Interviewer: What is the starting design, and how does it sit on its target, an amidohydrolase from Planctomycetota?

The target sequence, possibly a single domain: MGVDQDTAPVPLEESRQSNTVTNQMDPSIEPMSRVRAIDTEITHVWMVRTFLKHCDEAEDDEDLRDIVRDLYDFILAVGPVDEVEDPAVYLKLAKKKVSKLRKATELYEAIQPEVSGHTNFVMAARSLRTAVDRIAHWISS

The starting minibinder, 78 residues: MSEYELLEKAEDLEWEAAMLYFYLKYNPKRGKISEDKLEKLLEIIFKAVFGSKNLEVAIEKLQKAIEILKEEIKKERQ

Modelled complex:
Amino acid sequence: MGVDQDTAPVPLEESRQSNTVTNQMDPSIEPMSRVRAIDTEITHVWMVRTFLKHCDEAEDDEDLRDIVRDLYDFILAVGPVDEVEDPAVYLKLAKKKVSKLRKATELYEAIQPEVSGHTNFVMAARSLRTAVDRIAHWISS
Amino acid sequence: MSEYELLEKAEDLEWEAAMLYFYLKYNPKRGKISEDKLEKLLEIIFKAVFGSKNLEVAIEKLQKAIEILKEEIKKERQ
């Protein structure tokens, strides 16, 4: 069997094509790939949480403190991606916790104009909404 | 440096990294830094906090990320 002469284009290339078809926007993608996609979005959730935790506006705002806690609780509940042993367990736990994450997002969107109109607060709401919608997408099989 | 002082330093650096990242990402004049580079910087900051084996490593990684963030902001002012 020589180098590539037996890889006549038709049969093996069609097998290769199958891999290409499944590489994007398919929630049935391998569970660990979905976990990594969720972890990417968690970095955005964490950054918004970190900004809100340390801003002066949070010192006297009970809703902001609740939002900060609820965002962080999601991150802690699923744990570091590097420690994931079973992606199905990770996805099940993420699914269990995502409702509270969504509610925290909705609350921040509702109060953000009263908290501050500054660009950082406005764009934190956009970033959080985008990240949380994507997390919910990857949780769905 | 005591463990308590290391914790305070790490918290200060975490906050500084977050503020610089938000400024850079949402600055209306952000023209030169790509979204791909911003995603990589966010990953570095996040892993510094959640992936470092100890506080000294976390501080070192945060300081490096802050240096990069400051350099990118400086480029936008030129």
């Amino acid at each position: 069997m020589g180098v590539d002469q037996d890889t006549a284009p038709v049969p093996l290339e069609e097998s290769r094509q199958s891999n290409t078809v499944t590489n994007q926007m398919d929630p049935s993608i391998e569970p660990m790939s979905r976990v990594r996609a969720i972890d990417t979005e968690i970095t955005h959730v964490w950054m918004v949480r970190t900004f809100l935790k340390h801003c002066d506006e949070a010192e006297d705002d009970e809703d902001l403190r609740d939002i900060v806690r609820d965002l962080y609780d999601f991150i802690l509940a699923v744990g570091p991606v590097d420690e994931v042993e079973d992606p199905a367990v990770y996805l099940k736990l993420a699914k269990k916790k995502v409702s509270k994450l969504r509610k925290a997002t909705e609350l921040y969107e509702a109060i953000q104009p009263e908290v501050s109109g500054h660009t950082n607060f406005v764009m934190a709401a956009r970033s959080l909404r985008t990240a949380v919608d994507r997390i919910a997408h990857w949780i769905s099989s | 440096m005591s463990e308590y002082e290391l914790l305070e330093k790490a918290e200060d650096l975490e906050w500084e990294a977050a503020m610089l990242y938000f400024y850079l990402k949402y600055n209306p004049k952000r023209g030169k830094i790509s979204e791909d580079k911003l995603e990589k910087l966010l990953e570095i900051i996040f892993k510094a906090v959640f992936g470092s084996k100890n506080l000294e490593v976390a501080i070192e990684k945060l300081q490096k990320a802050i240096e990069i963030l400051k350099e990118e902001i400086k480029k936008e002012r030129q």

Designer: Two binder helices lie against a mostly helical patch. The first runs along target Trp46, Met47, Thr50 and Phe51, with salt bridges to Arg49 and Lys53. The second covers target Thr43 through Met47, and the following loop reaches Tyr72 and Ile75. Every structure and binding outcome here is computed rather than measured.

Interviewer: Step 1 changes binder Glu14 to Phe, Ala18 to Ser, Glu39 to Ser and Phe50 to Ile. True or false: predicted binding stays about equal?

Designer: False; it is predicted to be worse, and the variant has no reliable placement. Glu14 paired with target Arg49, Ala18 touched Thr50, Glu39 hydrogen-bonded to His44, and Phe50 lay against Trp46, Tyr72 and Ile75. Losing charges and an aromatic contact together could explain it.

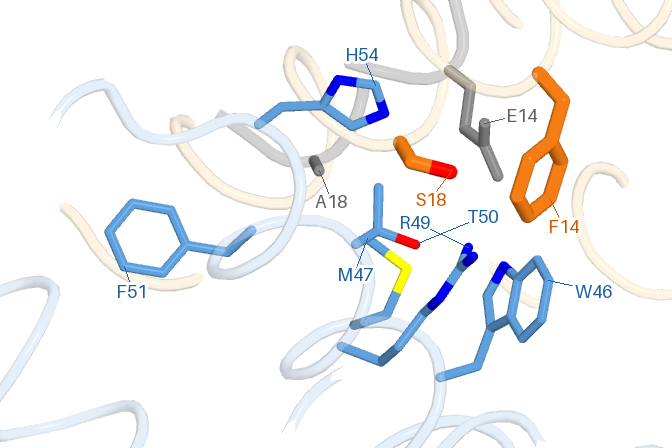
Glu14 to Phe and Ala18 to Ser near target Trp46, Arg49 and Thr50, with old side chains gray, new ones orange and target residues blue. Throughout, dashed lines are the polar contacts of just the one model drawn; the text follows the consensus of the predictions, so the two can differ.

Interviewer: In which direction does step 2 push binding, with Glu11 to Ala, Glu14 to Leu, Ile45 to Phe and Phe46 to Met?

Designer: Downward in the prediction, with no settled pose. Neither first-helix replacement can keep the salt bridges to target Lys53 and Arg49. The second-helix pair both leaned on target Trp46, so that packing may suffer too.

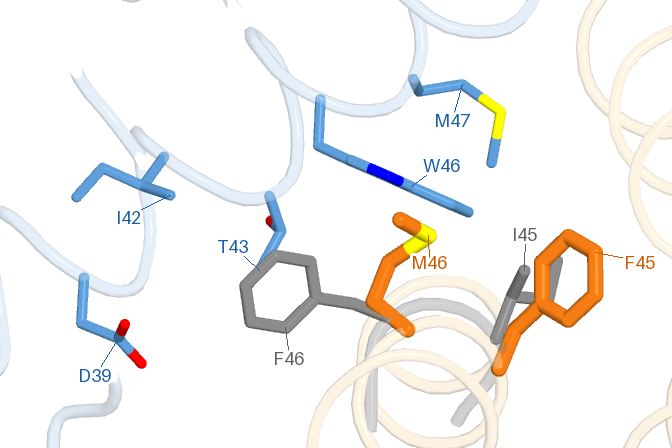
Phe46 to Met and Ile45 to Phe, overlaid on the earlier pose, near target Thr43, Trp46 and Met47.

Interviewer: Would you expect step 3, Ile45 to Val and Phe46 to Met, to help engagement?

Designer: No, it should hinder it, and the pose is uncertain. Ile45 covered target Trp46 and Met47, while Phe46 covered Ile42, Thr43 and Trp46. A shorter branch and a flexible chain probably fill that surface less well.

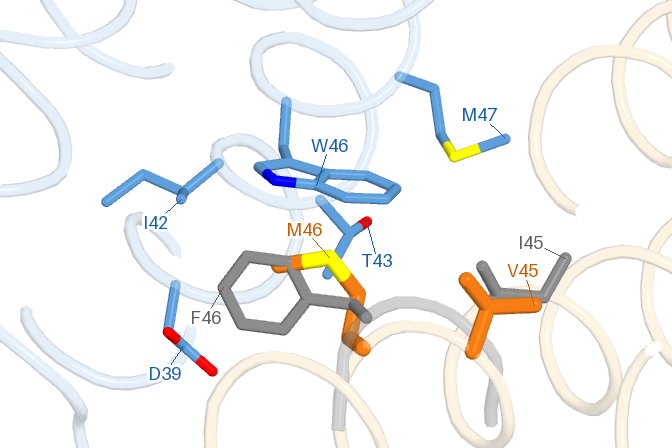
Phe46 to Met and Ile45 to Val beside target Ile42, Trp46 and Met47.

Interviewer: Step 4 is Glu14 to Met and Ala18 to Gly. Is it true that binding holds level?

Designer: No, predicted binding falls, without a dependable pose. Methionine cannot pair with target Arg49, and glycine removes the methyl against Thr50 and may loosen the helix. The starting design stays.

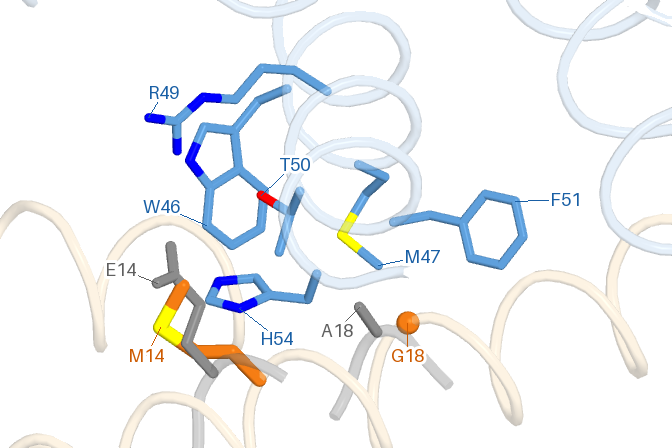
Glu14 to Met and Ala18 to Gly facing target Trp46, Arg49 and Thr50.

Interviewer: Which way does binding move in step 5, Trp15 to Gly and Lys47 to His?

Designer: Sharply upward in the prediction, making this the best design so far. Trp15 rested on target His54, which Gly15 only grazes. Lys47, on the second helix, had no lasting contact, but His47 hydrogen-bonds to target Asp39. Binder Phe46 gains target Ile75, and Phe50 trades Trp46 for Leu76 and Gly79. Less bulk may let the binder settle, though either substitution could be responsible.

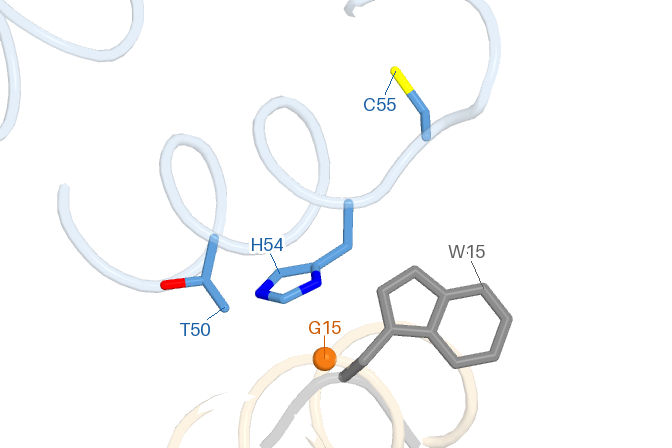
Trp15 to Gly beside target Thr50, His54 and Cys55.

Interviewer: Should step 6 help, with Glu14 to Phe, Ala18 to Ser, Met19 to Lys and Lys53 to Arg?

Designer: No, it should hinder engagement greatly, and no clear pose emerges. Ala18 and Met19 both touched target Phe51, which probably suits polar replacements poorly. Glu14 lay on target Trp46, and the binder's loop Lys53 paired with target Glu83.

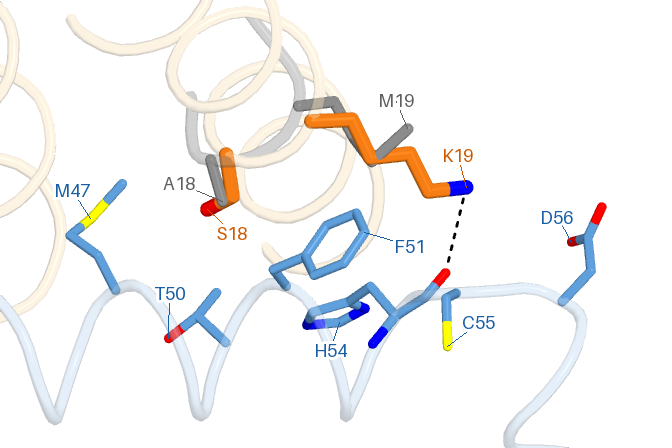
Met19 to Lys and Ala18 to Ser near target Thr50, Phe51 and His54.

Interviewer: Step 7 brings Glu11 to Asp, Gly15 to Thr, Tyr26 to Leu and Leu42 to Thr. True or false: it roughly matches the best design so far?

Designer: False; it is predicted to bind far worse, with an unresolved pose. Leu42 spanned target Thr43, His44 and Met47, and threonine is shorter and more polar. The other substitutions may disturb contacts with target Lys53, His54 and Met123.

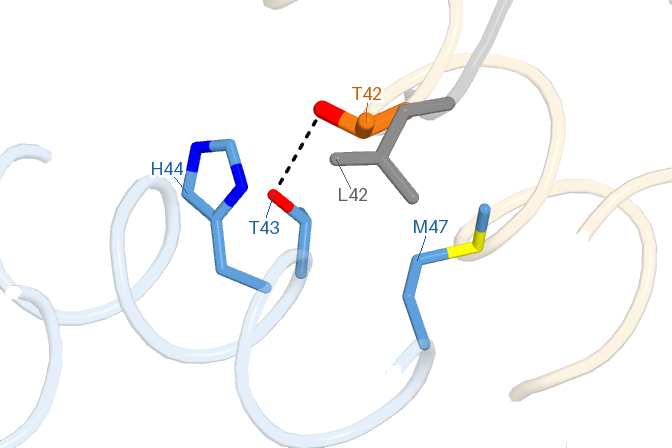
Leu42 to Thr against target Thr43, His44 and Met47.

Interviewer: Where does step 8, Ala18 to Trp and Phe22 to Tyr, take binding?

Designer: Steeply down, as modelled, with no trustworthy pose. Ala18 fitted against target Thr50 and Phe51, where tryptophan may lack room. Phe22 sat among target Met47, Val48, Phe51, Asn120 and Ala124, a largely nonpolar pocket that may not accommodate a hydroxyl.

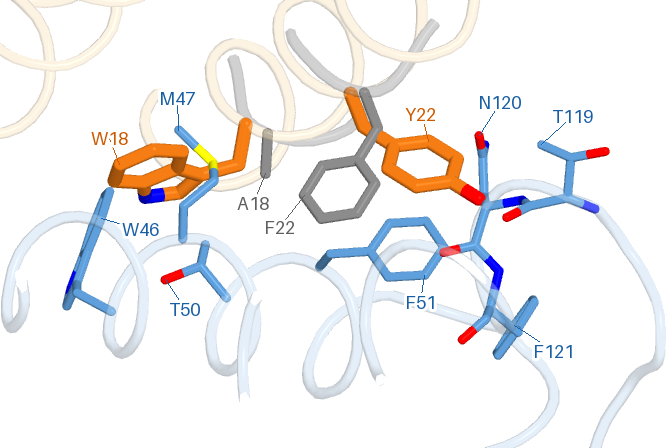
Phe22 to Tyr and Ala18 to Trp, overlaid on the earlier pose, near target Thr50, Phe51 and Asn120.

Interviewer: Would you expect a benefit from step 9, Tyr21 to Ala and Phe22 to Tyr?

Designer: No, a large predicted loss, again without a firm pose. Alanine removes the ring that covered target Met47. Tyr22 recurs, which casts suspicion on it, but it never appears alone.

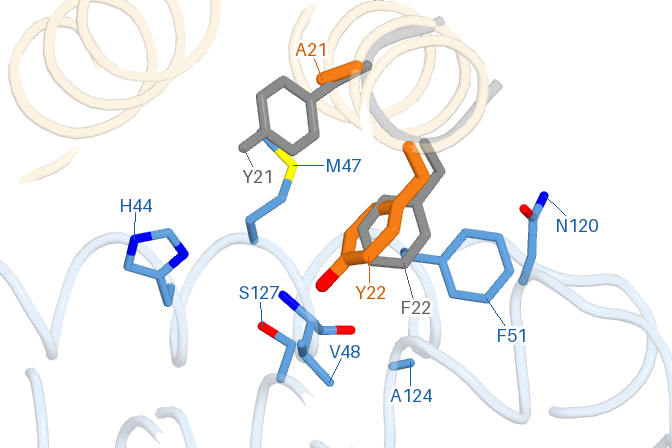
Phe22 to Tyr and Tyr21 to Ala, overlaid on the earlier pose, near target Met47, Phe51 and Ala124.

Interviewer: Step 10 has Glu39 to Phe, Glu43 to Lys, Phe46 to Asp and Phe50 to Leu. Is binding about the same?

Designer: No, it is predicted to be much weaker, and placement is uncertain. Asp46 puts a charge where a ring met target Ile42, Trp46 and Ile75, which is probably costly. Phe39 cannot keep the hydrogen bond to target His44, and Leu50 offers Tyr72 and Leu76 less surface. Glu43 made only glancing contact.

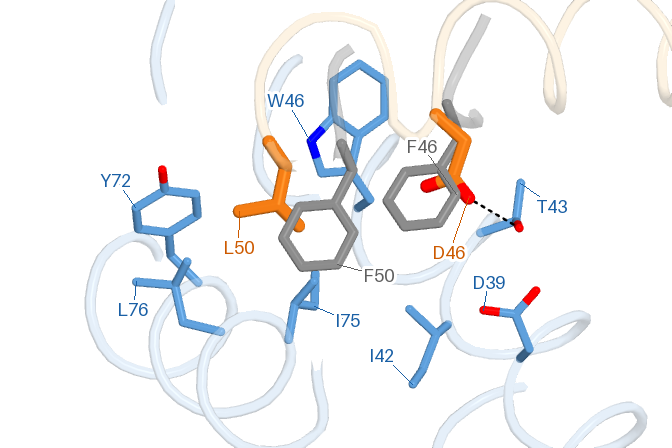
Phe50 to Leu and Phe46 to Asp near target Trp46, Tyr72 and Ile75.

Interviewer: What direction for step 11: Glu11 to Gln, Tyr21 to Ser, Phe46 to Leu and Gly51 to Ser?

Designer: Far downward in the prediction, with no convincing pose. The charge facing target Lys53 goes, as do the rings on Met47 and Trp46, and those losses may add up. Gly51, in the loop, only brushed target Pro80 and Glu83.

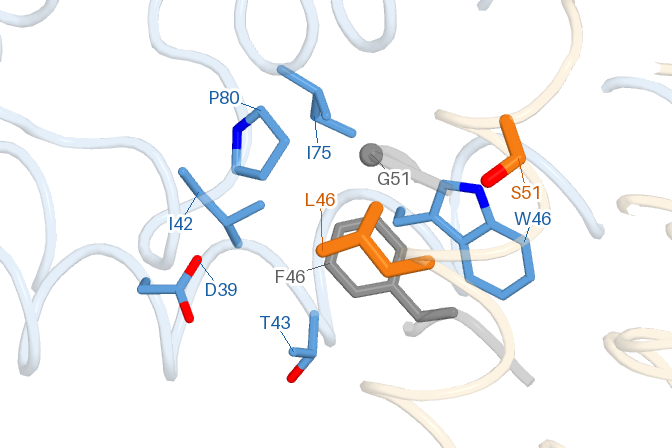
Phe46 to Leu and Gly51 to Ser near target Trp46, Ile75 and Pro80.

Interviewer: Should step 12, Gly15 to His and Phe50 to Trp, improve engagement?

Designer: No, it should hinder it severely. His15 rests on target His54, and Trp50 keeps the phenylalanine's partners. But binder Phe22 loses target Asn120, Phe46 loses Ile75, and His47 loses its bond to Asp39. The added bulk may ease the binder out of position.

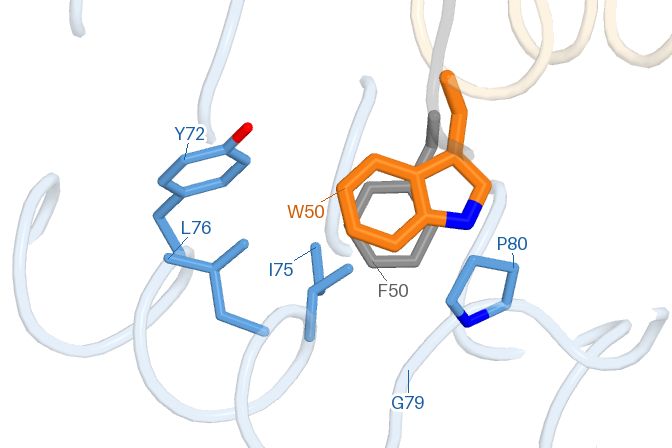
Phe50 to Trp among target Tyr72, Ile75, Leu76 and Pro80.

Interviewer: Step 13 is Glu14 to Arg, Glu39 to Leu, Ile45 to Val and Lys53 to Leu. True or false: binding is about equal?

Designer: False; predicted binding is far worse, and the pose is undetermined. Arg14 brings positive charge near target Arg49, possibly repelling it. The leucines cannot keep the polar links to target His44 and Glu83, and Val45 offers Trp46 less surface.

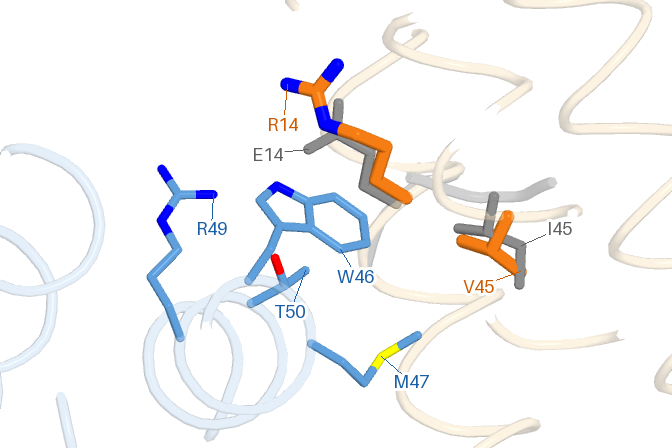
Ile45 to Val and Glu14 to Arg, overlaid on the earlier pose, near target Trp46, Met47 and Arg49.

Interviewer: Which way does step 14 go, with Glu14 to Phe, Ala18 to Arg, Met19 to Leu and Lys53 to Arg?

Designer: Strongly downward, as computed, with no stable placement. Arginine is long and charged for alanine's spot against target Thr50 and Phe51. The substitutions at 14 and 53 repeat step 6, though, so they may share the blame.

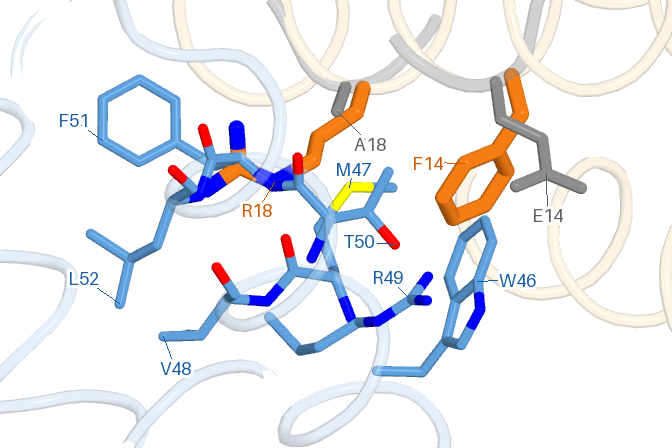
Ala18 to Arg and Glu14 to Phe, overlaid on the earlier pose, near target Trp46, Thr50 and Phe51.

Interviewer: Would step 15, Gly15 to Tyr and Glu43 to Ala, help?

Designer: No, it is predicted to hurt greatly. Tyr15 lies on target His54, Ala43 still skims target Thr43, and binder Glu14 regains its salt bridge to Arg49. The contacts don't explain the drop, although a ring at 15 again accompanies weaker predicted binding.

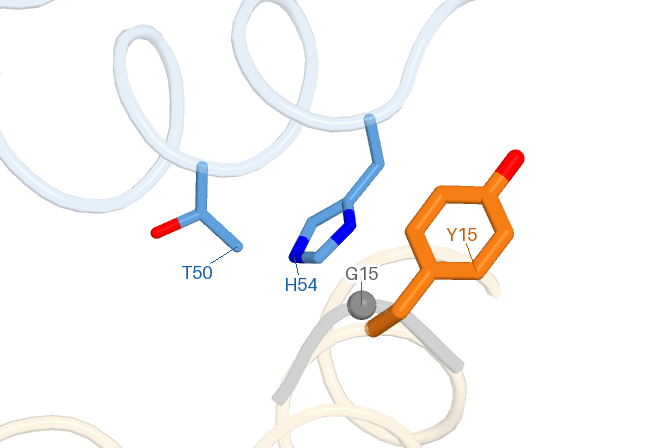
Gly15 to Tyr beside target Thr50 and His54.

Interviewer: Step 16 makes Phe22 to Met, Leu42 to Tyr, Phe46 to Lys and Lys53 to Glu. Does binding hold steady?

Designer: No, the prediction is far worse, with no credible pose. Lys46 puts charge on the hydrophobic patch around target Trp46, and Glu53 may repel target Glu83. The effects of Met22 near target Phe51 and Tyr42 near His44 cannot be separated out.

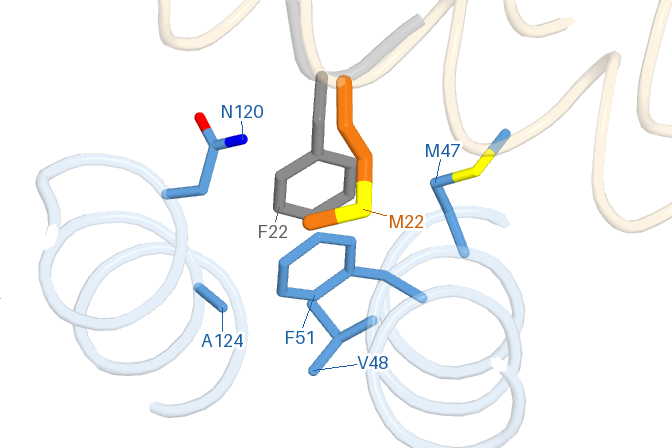
Phe22 to Met, overlaid on the earlier pose, among target Met47, Phe51 and Ala124.

Interviewer: In which direction does step 17, Glu11 to Asp and Glu14 to Tyr, push binding?

Designer: A long way down, by prediction. Asp11 keeps the salt bridge to target Lys53 and adds hydrogen bonds with His54, while Tyr14 still meets Trp46. But the binder shifts: Phe22 loses target Asn120, and Glu39 loses His44. The bulky tyrosine may be displacing it.

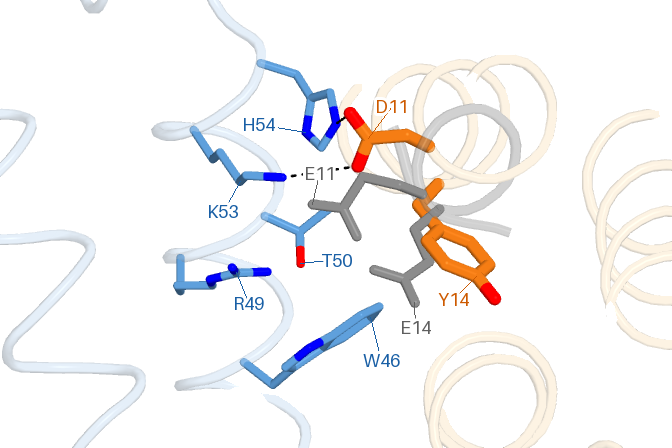
Glu11 to Asp and Glu14 to Tyr near target Trp46, Lys53 and His54.

Interviewer: Would you expect step 18 to help, with Leu7 to Glu, Glu11 to Asp, Phe22 to Met and Tyr26 to Asn?

Designer: Yes, it should help, and it becomes the best design so far. Asp11 again holds target Lys53 and His54, which points to Tyr14 as the trouble in step 17. Met22 keeps target Phe51, Asn120 and Ala124 but leaves Met47 and Val48. Asn26 retains target Met123, adds Thr119 and hydrogen-bonds to Asn120. Position 7 has no regular contact either way. Short polar side chains plausibly suit these edges, though no substitution is isolated.

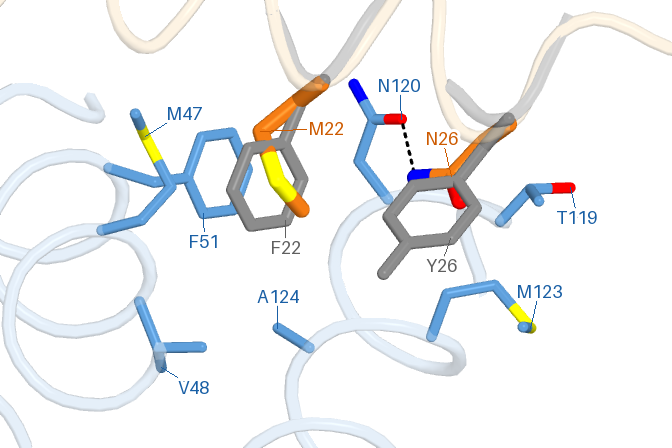
Phe22 to Met and Tyr26 to Asn near target Phe51, Thr119, Asn120 and Met123.

Interviewer: Step 19 is Lys25 to His and Ile45 to Ala. True or false: binding stays about equal?

Designer: False; it is predicted to be worse. Position 25, on the first helix, stays off the target, and Ala45 still touches target Trp46 with less surface. Contacts rearrange, perhaps to compensate: binder Met22 trades target Ala124 for Met47, Leu42 trades His44 for Trp46, and Met19 loses His54.

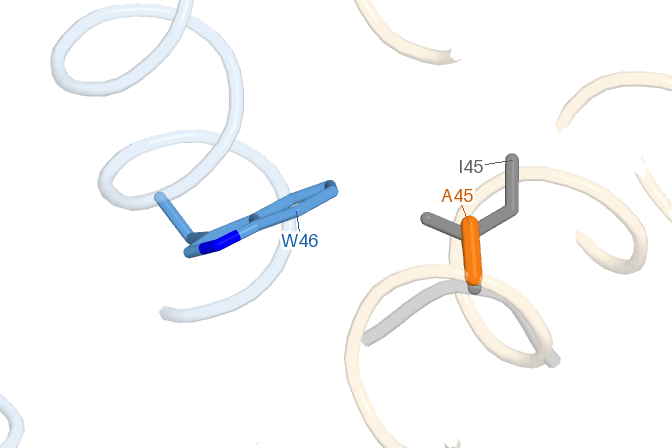
Ile45 to Ala beside target Trp46, with the old binder overlaid on the new pose.

Interviewer: Which design is best overall?

Designer: The one from step 18, with a confidently modelled interface and far better predicted binding than the start. It carries Glu7, Asp11, Gly15, Met22, Asn26 and His47.

Its sequence: MSEYELEEKADDLEGEAAMLYMYLKNNPKRGKISEDKLEKLLEIIFHAVFGSKNLEVAIEKLQKAIEILKEEIKKERQ

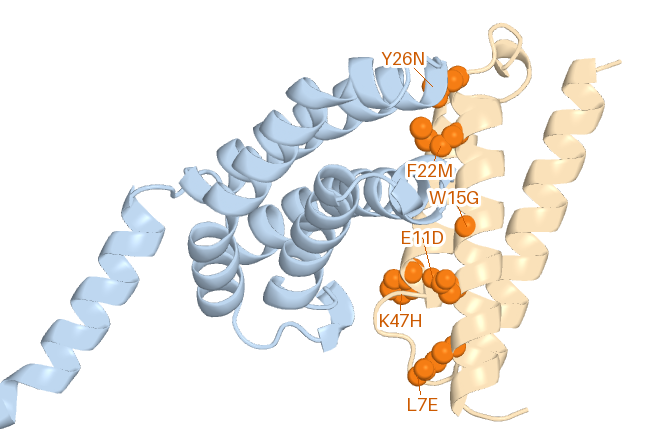
The whole final complex, target pale blue and binder pale orange, with side chains that differ from the start as orange spheres.

Interviewer: What does this target want from a binder?

Designer: The predictions favor a hydrophobic center. Binder Leu42, Ile45, Phe46 and Val49 cover the region around target Trp46, and Phe50 lies by Tyr72 and Leu76. Binder Ala18, Met19 and Met22 surround target Phe51, with Tyr21 on Met47.

At the edges they favor polar partners: binder Asp11 for target Lys53 and His54, Asn26 for Asn120, and Glu39 for His44. They also favor keeping Glu14, with glycine at 15 and alanine at 18.

Since substitutions came in groups, the cautions are inferences: avoid rings at 14 and 15, bulk at 18, tyrosine at 22, a smaller side chain at 45, and charge at 46.